Client: The target is a DUF1310 family protein from Bacillales, perhaps one domain of it: MKRWTWLIIIGVLISGYIYNISSAKYRESSVSEVFKIVESDYSKELYTTGTINYVSEDITENKKATLSTEMIANLLNQLENTKVTGIKQKDLNALTELNYYIIDLESTVADNLILFVSQDENTGNSILEVFAIDKKLADKYLMRDKEVFNLIAELIKQAH
The starting binder is a nanobody, numbered sequentially along the chain: QVQLVESGGGLVQAGGSLRLSCAASGSSFSRLALGWYRQAPGKQRELVAAITPFGSTRYADSVKGRFTLSRDNAKNTVYLQMNSLKPEDTAVYYCNVLNPNDYWGQGTQVTVSS

The two are predicted to dock like this:
Amino acid sequence: MKRWTWLIIIGVLISGYIYNISSAKYRESSVSEVFKIVESDYSKELYTTGTINYVSEDITENKKATLSTEMIANLLNQLENTKVTGIKQKDLNALTELNYYIIDLESTVADNLILFVSQDENTGNSILEVFAIDKKLADKYLMRDKEVFNLIAELIKQAH
Amino acid sequence: QVQLVESGGGLVQAGGSLRLSCAASGSSFSRLALGWYRQAPGKQRELVAAITPFGSTRYADSVKGRFTLSRDNAKNTVYLQMNSLKPEDTAVYYCNVLNPNDYWGQGTQVTVSS
């Protein structure tokens, strides 16, 4: 009876541990937490120059622009607390958009951060993919915050 | 700097298949976002398929379900598998980075006969 009680306790702990590991991918995070996955010393002050590219199926709509330090600071301030979740394969398969914002954030002391932002036309949700040039990739993330996507779209208009 | 060279085009009957290759030179291939573009006679060049460094792929509606884009980082190569080809797919196909500058390679001709 005492041994049986111990086996139940151990079984509950193991089950809780397995559940916690298997669900970690789908937890809500912030964009700043994602940036720290690819650049552990991340701070928004490290990035003072950059570029933004809009890439479209119709290449006559493509646009490139250089981001000022002020524009980058504004972007990173808005992204800092934006909520994201890991994206499942089924959600990826539902995406139909062939348009990208590609944002290259540059630093003299840290690896550049490259953001790929696309939007699902059917839902209005966005996919964020983050890449550091010399580091392992972060996973793909769903953004449920259309204000950030609108900021990015407006940013390229202002950047010239 | 990276250089991209297209190959694998040819003449094929409608309903046939071709596999295009895009070979890259340079040490940064795995960090590139790459696309296949096409230009039919008298038409604007258009992006038909894109692949990110993370391996995410997207397709134009006109080719979705028929074309498959993949990358092999060990060979510095991107492949476009084109199935169920239609006469409307006839074009010169180009490989480039997403949002390319004015530089384009020679491309590879795909001709689909009815």
Where does the binder sit?

Consultant: Everything here, structures and binding effects alike, is a model's computed expectation, plausible but not confirmed by experiment. In the model, the nanobody covers a mixed surface, with nonpolar patches bordered by charged and polar residues. From CDR1, binder R31 packs against target F131 and I133 and forms a salt bridge with D134. From CDR2, T52 and S56 hydrogen-bond to target E129, P53 rests on F116, F54 lies against F131 and L137, and R58 packs on L95 and Y100. From CDR3, L98 packs among target V55, Y100 and I102, while N99 hydrogen-bonds to N53. The framework helps too: Y37 and R45 cover target I59, and L47 pairs with E57, backbone to backbone. One awkward spot is binder E46, which sits near target E57, a like charge.

Client: The first round carries two CDR2 substitutions, R58D and Y59G. What happens?

Consultant: The pair is predicted to bind much more weakly, so the incumbent stays. R58 packs on target L95 and Y100, whereas Y59 only grazes L98. With both changed, the model no longer settles on a placement. A likely factor is D58, which replaces a long, positive side chain with a short, negative one near target E97, but this round cannot separate the two substitutions.

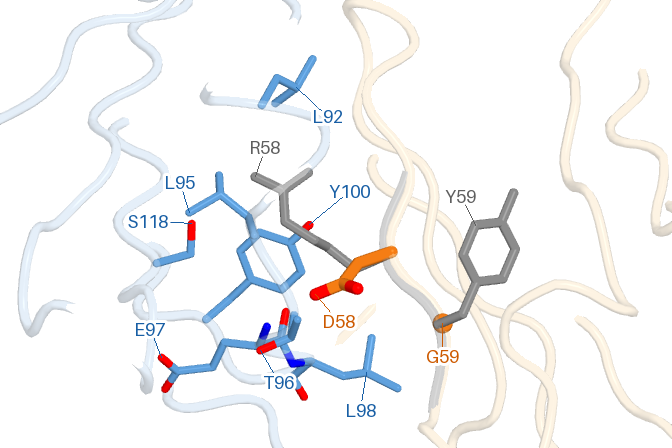
Close-up of R58D and Y59G, laid onto the earlier design's pose, with the old side chains gray, the new ones orange and target residues, including L95, E97 and Y100, blue. In every panel, a dashed line is a polar contact in that particular model; some don't hold up in repeat predictions, and the text doesn't count them.

Client: The next round pairs Y59N in CDR2 with L98P in CDR3. Does it change the binding?

Consultant: Hardly: it is predicted to bind about as tightly as the incumbent, which is kept. N59 still only brushes target L98. P98 keeps its packing on target V55 and I102, loses Y100, and gains a backbone hydrogen bond to N53. Elsewhere, binder F54 reaches target K140, while R58 loses Y100 and N99 trades its hydrogen bond to N53 for one to D104. These gains and losses may roughly cancel.

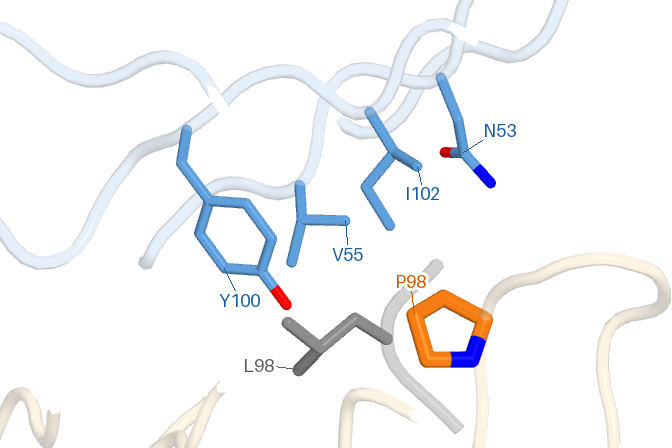
Close-up of L98P with target residues N53, V55, Y100 and I102.

Client: What does Y59N do by itself?

Consultant: Alone, it is predicted to bind much more weakly than the incumbent, which remains in place. No dependable pose emerges, although Y59 makes only slight contact with target L98 beforehand. The contacts don't explain so large a drop, nor why the same substitution is tolerated beside L98P.

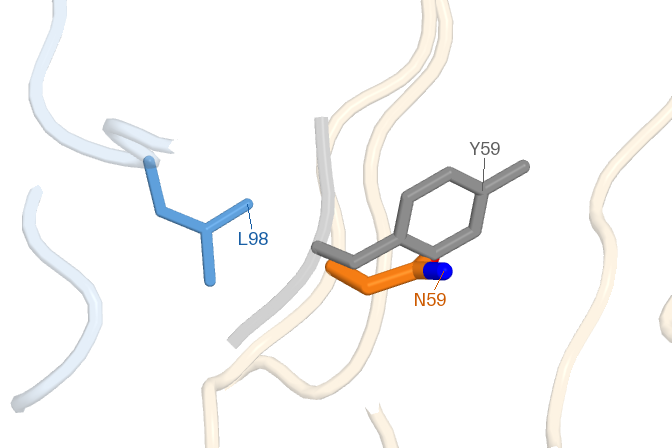
Close-up of Y59N with target residue L98.

Client: Then a round with Y59E in CDR2 and P100K in CDR3?

Consultant: Much weaker binding is predicted, and the incumbent is unchanged. Y59 and P100 are both peripheral, the first near target L98 and the second near N62 and K64, yet the model cannot place the double variant reliably. K100 would bring a positive charge towards target K64, which may contribute. Y59E could matter as much.

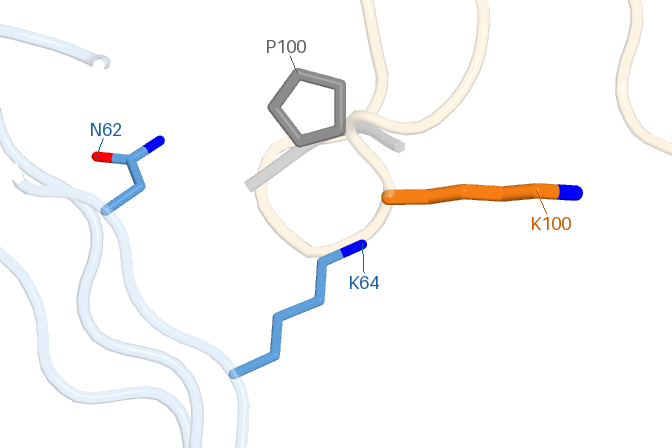
Close-up of P100K, laid onto the earlier design's pose, with target residues N62 and K64.

Client: Now two neighbours in CDR3, N99L and P100S?

Consultant: This variant, too, is predicted to bind much more weakly, and the incumbent holds. In the incumbent, N99 hydrogen-bonds to target N53, packs on N53, V55 and K64, and makes a backbone hydrogen bond to K64. P100 adds only light contact. The variant has no trustworthy pose, so its contacts can't show which substitution does the harm.

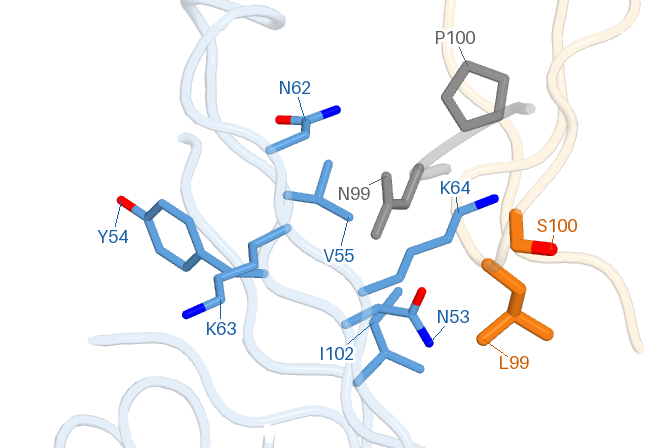
Close-up of N99L and P100S, laid onto the earlier design's pose, with target residues including N53, V55, N62 and K64.

Client: What about S56E in CDR2?

Consultant: It is predicted to bind more weakly, though the drop is smaller than in the previous round. The incumbent stays. S56 hydrogen-bonds to target E129. E56 instead forms a salt bridge with target K64, and the whole pose shifts. Binder R31 loses F131, and L47 loses both its packing and its backbone pairing with E57. Glutamate is probably unwelcome beside E129 because the two charges repel, and the new salt bridge doesn't appear to make up for the move.

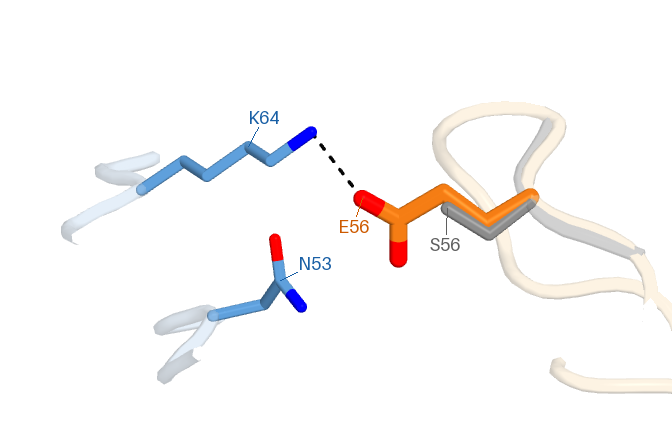
Close-up of S56E, with the old binder laid onto the new pose and target residues N53 and K64.

Client: And R58D without a partner?

Consultant: Binding is again predicted to be much weaker, so the incumbent is retained. This round isolates the substitution: losing R58, which packs on target L95 and Y100, is enough to leave the model without a confident placement. The reversal of charge near target E97 is a reasonable explanation.

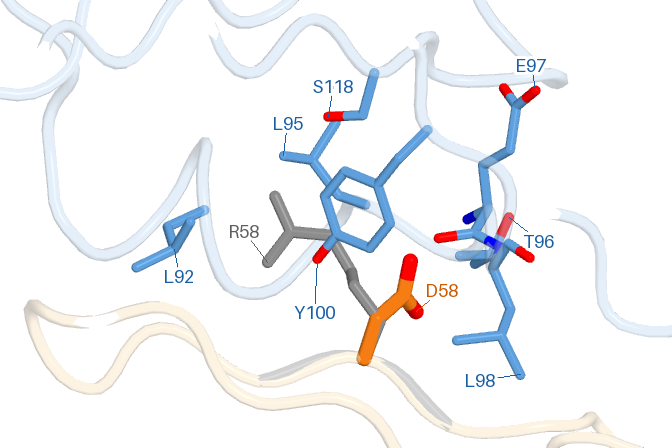
Close-up of R58D, laid onto the earlier design's pose, with target residues including L95, E97 and Y100.

Client: Next come P53I in CDR2 and N99K in CDR3.

Consultant: Together they are predicted to bind much more weakly, and nothing is carried forward. P53 packs on target F116, and N99 engages N53, V55 and K64. Neither replacement has a reliable position in the model. K99 would set a positive charge near target K64, so repulsion may play a part, but the share due to P53I is unknown.

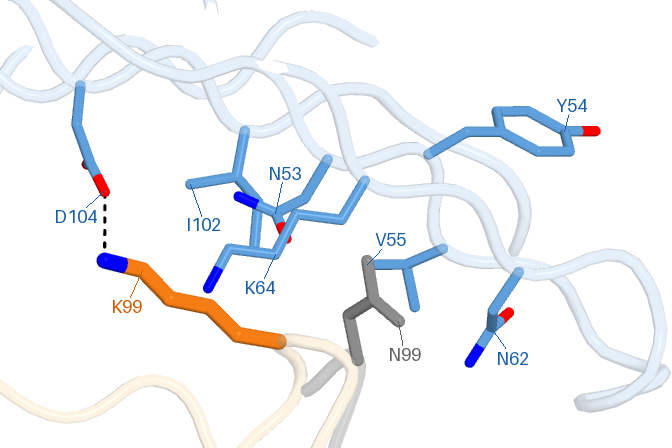
Close-up of N99K with target residues including N53, V55, K64 and D104.

Client: The following round joins A50I and R58I, both in CDR2.

Consultant: The prediction is much weaker binding, and the incumbent survives. A50 lightly touches target L98 and Y100, while R58 packs on L95 and Y100. The model finds no firm pose for the pair. Since R58D alone is also predicted to be harmful, losing arginine's positive charge is a plausible cause. The effect of A50I stays hidden.

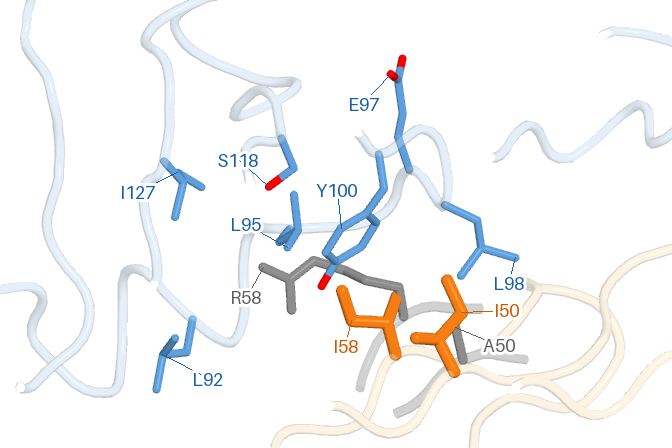
Close-up of A50I and R58I with target residues including L95, E97, L98 and Y100.

Client: N99Q keeps the same amide group on a longer side chain. What is its effect?

Consultant: Even this modest substitution is predicted to bind much more weakly, leaving the incumbent as it is. The contacts of N99 with target N53, V55 and K64 are no longer confidently modelled. As the chemical group is unchanged, the added length is the likelier problem.

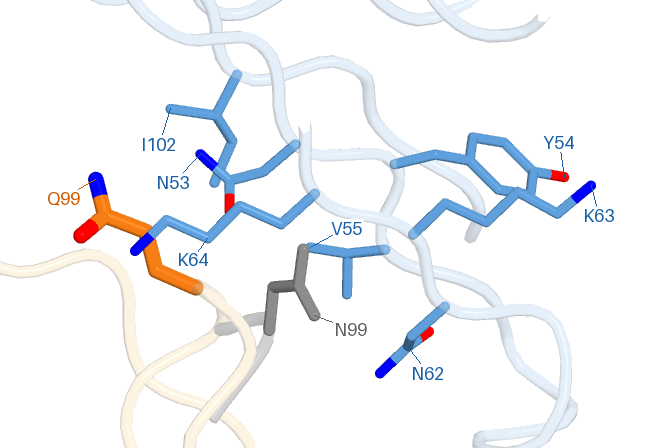
Close-up of N99Q with target residues including N53, V55, K64 and I102.

Client: And A50V, alone in CDR2?

Consultant: It is predicted to bind more tightly, and it becomes the new incumbent. A50 barely meets target L98 and Y100, whereas V50 packs on Y100. Around it, binder S56 gains a hydrogen bond to target K140, R58 moves from Y100 to L92, and D61 packs on T96. Binder A60 loses E57, and L98 loses Y100. A slightly larger nonpolar side chain probably covers the tyrosine better.

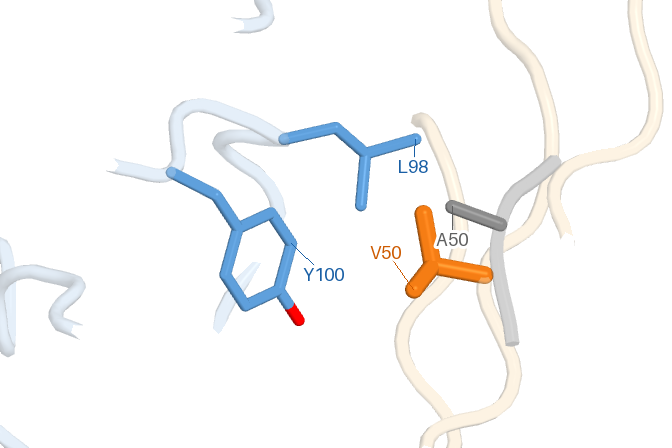
Close-up of A50V with target residues L98 and Y100.

Client: On that design, what do R31K in CDR1 and N99S in CDR3 do?

Consultant: They are predicted to bind more weakly, so the V50 design remains the incumbent. R31 packs on target F131, I133 and D134 and hydrogen-bonds to the backbone of I133. K31 keeps I133 and forms a salt bridge with D134, but loses F131 and that hydrogen bond. S99 packs on target I102, just as N99 does here. Binder T57 also loses its hydrogen bond to Q89. Lysine keeps the charge but has less to hydrogen-bond with, a possible reason, though the substitutions aren't separated.

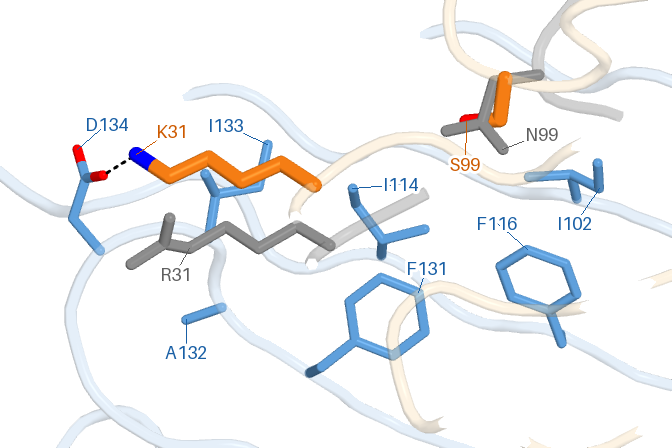
Close-up of R31K and N99S with target residues including I102, F131, I133 and D134.

Client: Then F54Y and S56G, both in CDR2?

Consultant: Much weaker binding is predicted, and the incumbent is kept. F54 packs on target L137, A138 and D139. Y54 turns to F131, K135, K136 and L137, with a hydrogen bond to the backbone of K135. G56 gives up the hydrogen bonds S56 makes to target E129 and K140. Binder R58 gains a salt bridge with E129 but loses L95. Glycine's lack of a side chain may be costly here, though F54Y could share the blame.

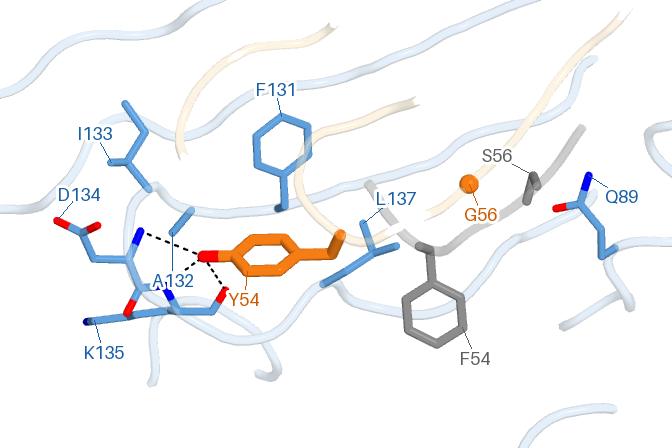
Close-up of F54Y and S56G with target residues including Q89, F131, K135 and L137.

Client: What of F54L in CDR2 with N99P in CDR3?

Consultant: The pair is predicted to bind more tightly and becomes the incumbent. L54 keeps target L137, A138 and D139 and adds E129. P99 keeps I102 and adds N53, while binder L98 now packs on I102 as well. The hydrogen bond from S56 to K140 is lost. Both new side chains are nonpolar, which suits neighbours such as L137 and I102, but the gain can't be assigned to either one.

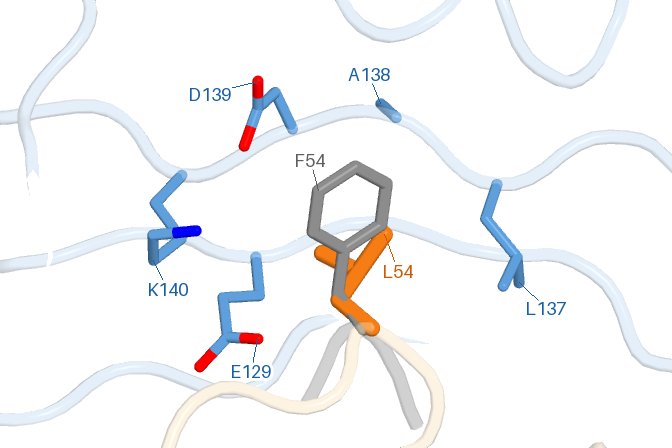
Close-up of F54L with target residues E129, L137, A138, D139 and K140.

Client: How does P100V in CDR3 fare on this design?

Consultant: It is predicted to bind much more weakly, and the incumbent stands. P100 lightly touches target V55 and N62, and V100 just as lightly touches I59 and N62. Farther off, binder R31 loses its hydrogen bond to the backbone of I133, Q44 loses T60, and L47 loses S56. These contacts don't account for the size of the drop.

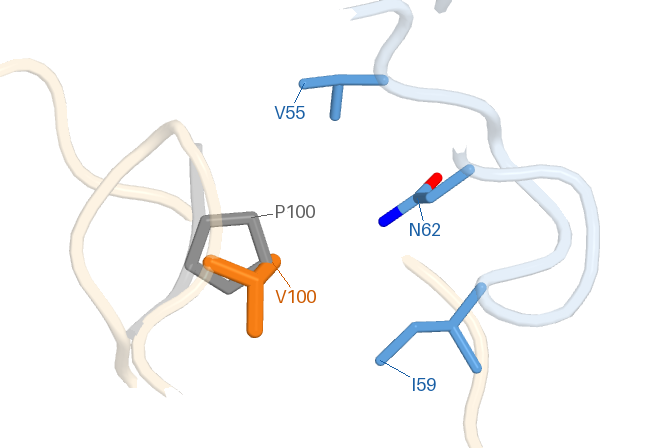
Close-up of P100V with target residues V55, I59 and N62.

Client: And P53T in CDR2?

Consultant: Here as well, binding is predicted to be much weaker, and the incumbent is not replaced. P53 now packs on target F131 and L137, and with T53 the model has no settled pose. Threonine brings a polar group to a nonpolar spot, which may be the trouble.

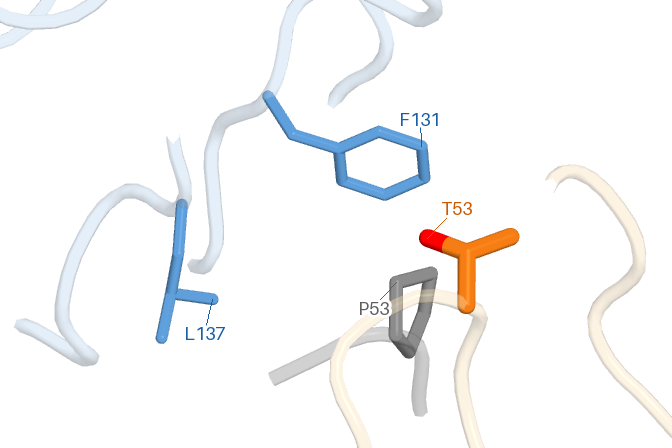
Close-up of P53T with target residues F131 and L137.

Client: Which design comes out on top?

Consultant: The incumbent carrying A50V, F54L and N99P, which is predicted to bind much more tightly than the starting nanobody: QVQLVESGGGLVQAGGSLRLSCAASGSSFSRLALGWYRQAPGKQRELVAVITPLGSTRYADSVKGRFTLSRDNAKNTVYLQMNSLKPEDTAVYYCNVLPPNDYWGQGTQVTVSS

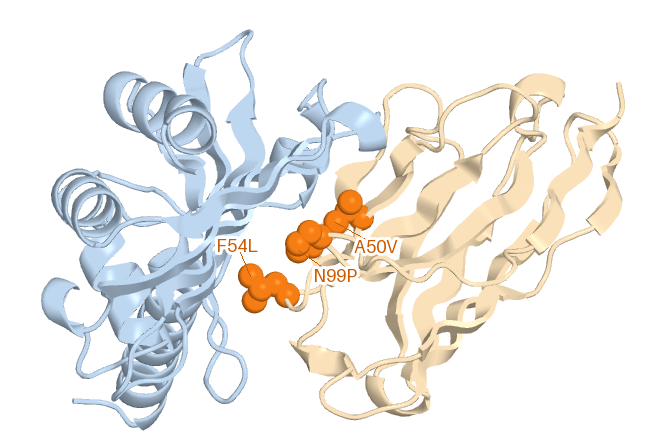
The whole final complex, with the target pale blue, the binder pale orange and the side chains that differ from the start shown as orange spheres.

Client: So what does this target want from a binder?

Consultant: The predictions favor a nonpolar core with well-placed polar contacts around it. At position 50, a small step up to valine helps against target Y100; isoleucine appears only alongside R58I, so its own effect is unknown. Position 58 favors arginine, which in the final model packs on target L92, L95 and L98 and hydrogen-bonds to S118 and to the backbone of E97 and N99. Aspartate there is best avoided.

Position 56 suits a small hydrogen-bonding side chain such as serine, facing target E129; glutamate is unfavorable, and glycine looks doubtful. Proline is preferred at 53, beside target F131 and L137, and at 100, though the contacts don't explain the latter. Position 54 accepts leucine, and 99 accepts proline, but those two are tested only together. Glutamine at 99 is disfavored, and lysine there is suspect near target K64.

Arginine at 31 seems worth keeping for I133, and Y59 is risky to change alone. Binder L98 fills the pocket formed by target V55, Y100 and I102, and proline there is tested only with Y59N. Binder E46, near target E57, is never varied, so its cost remains an open question.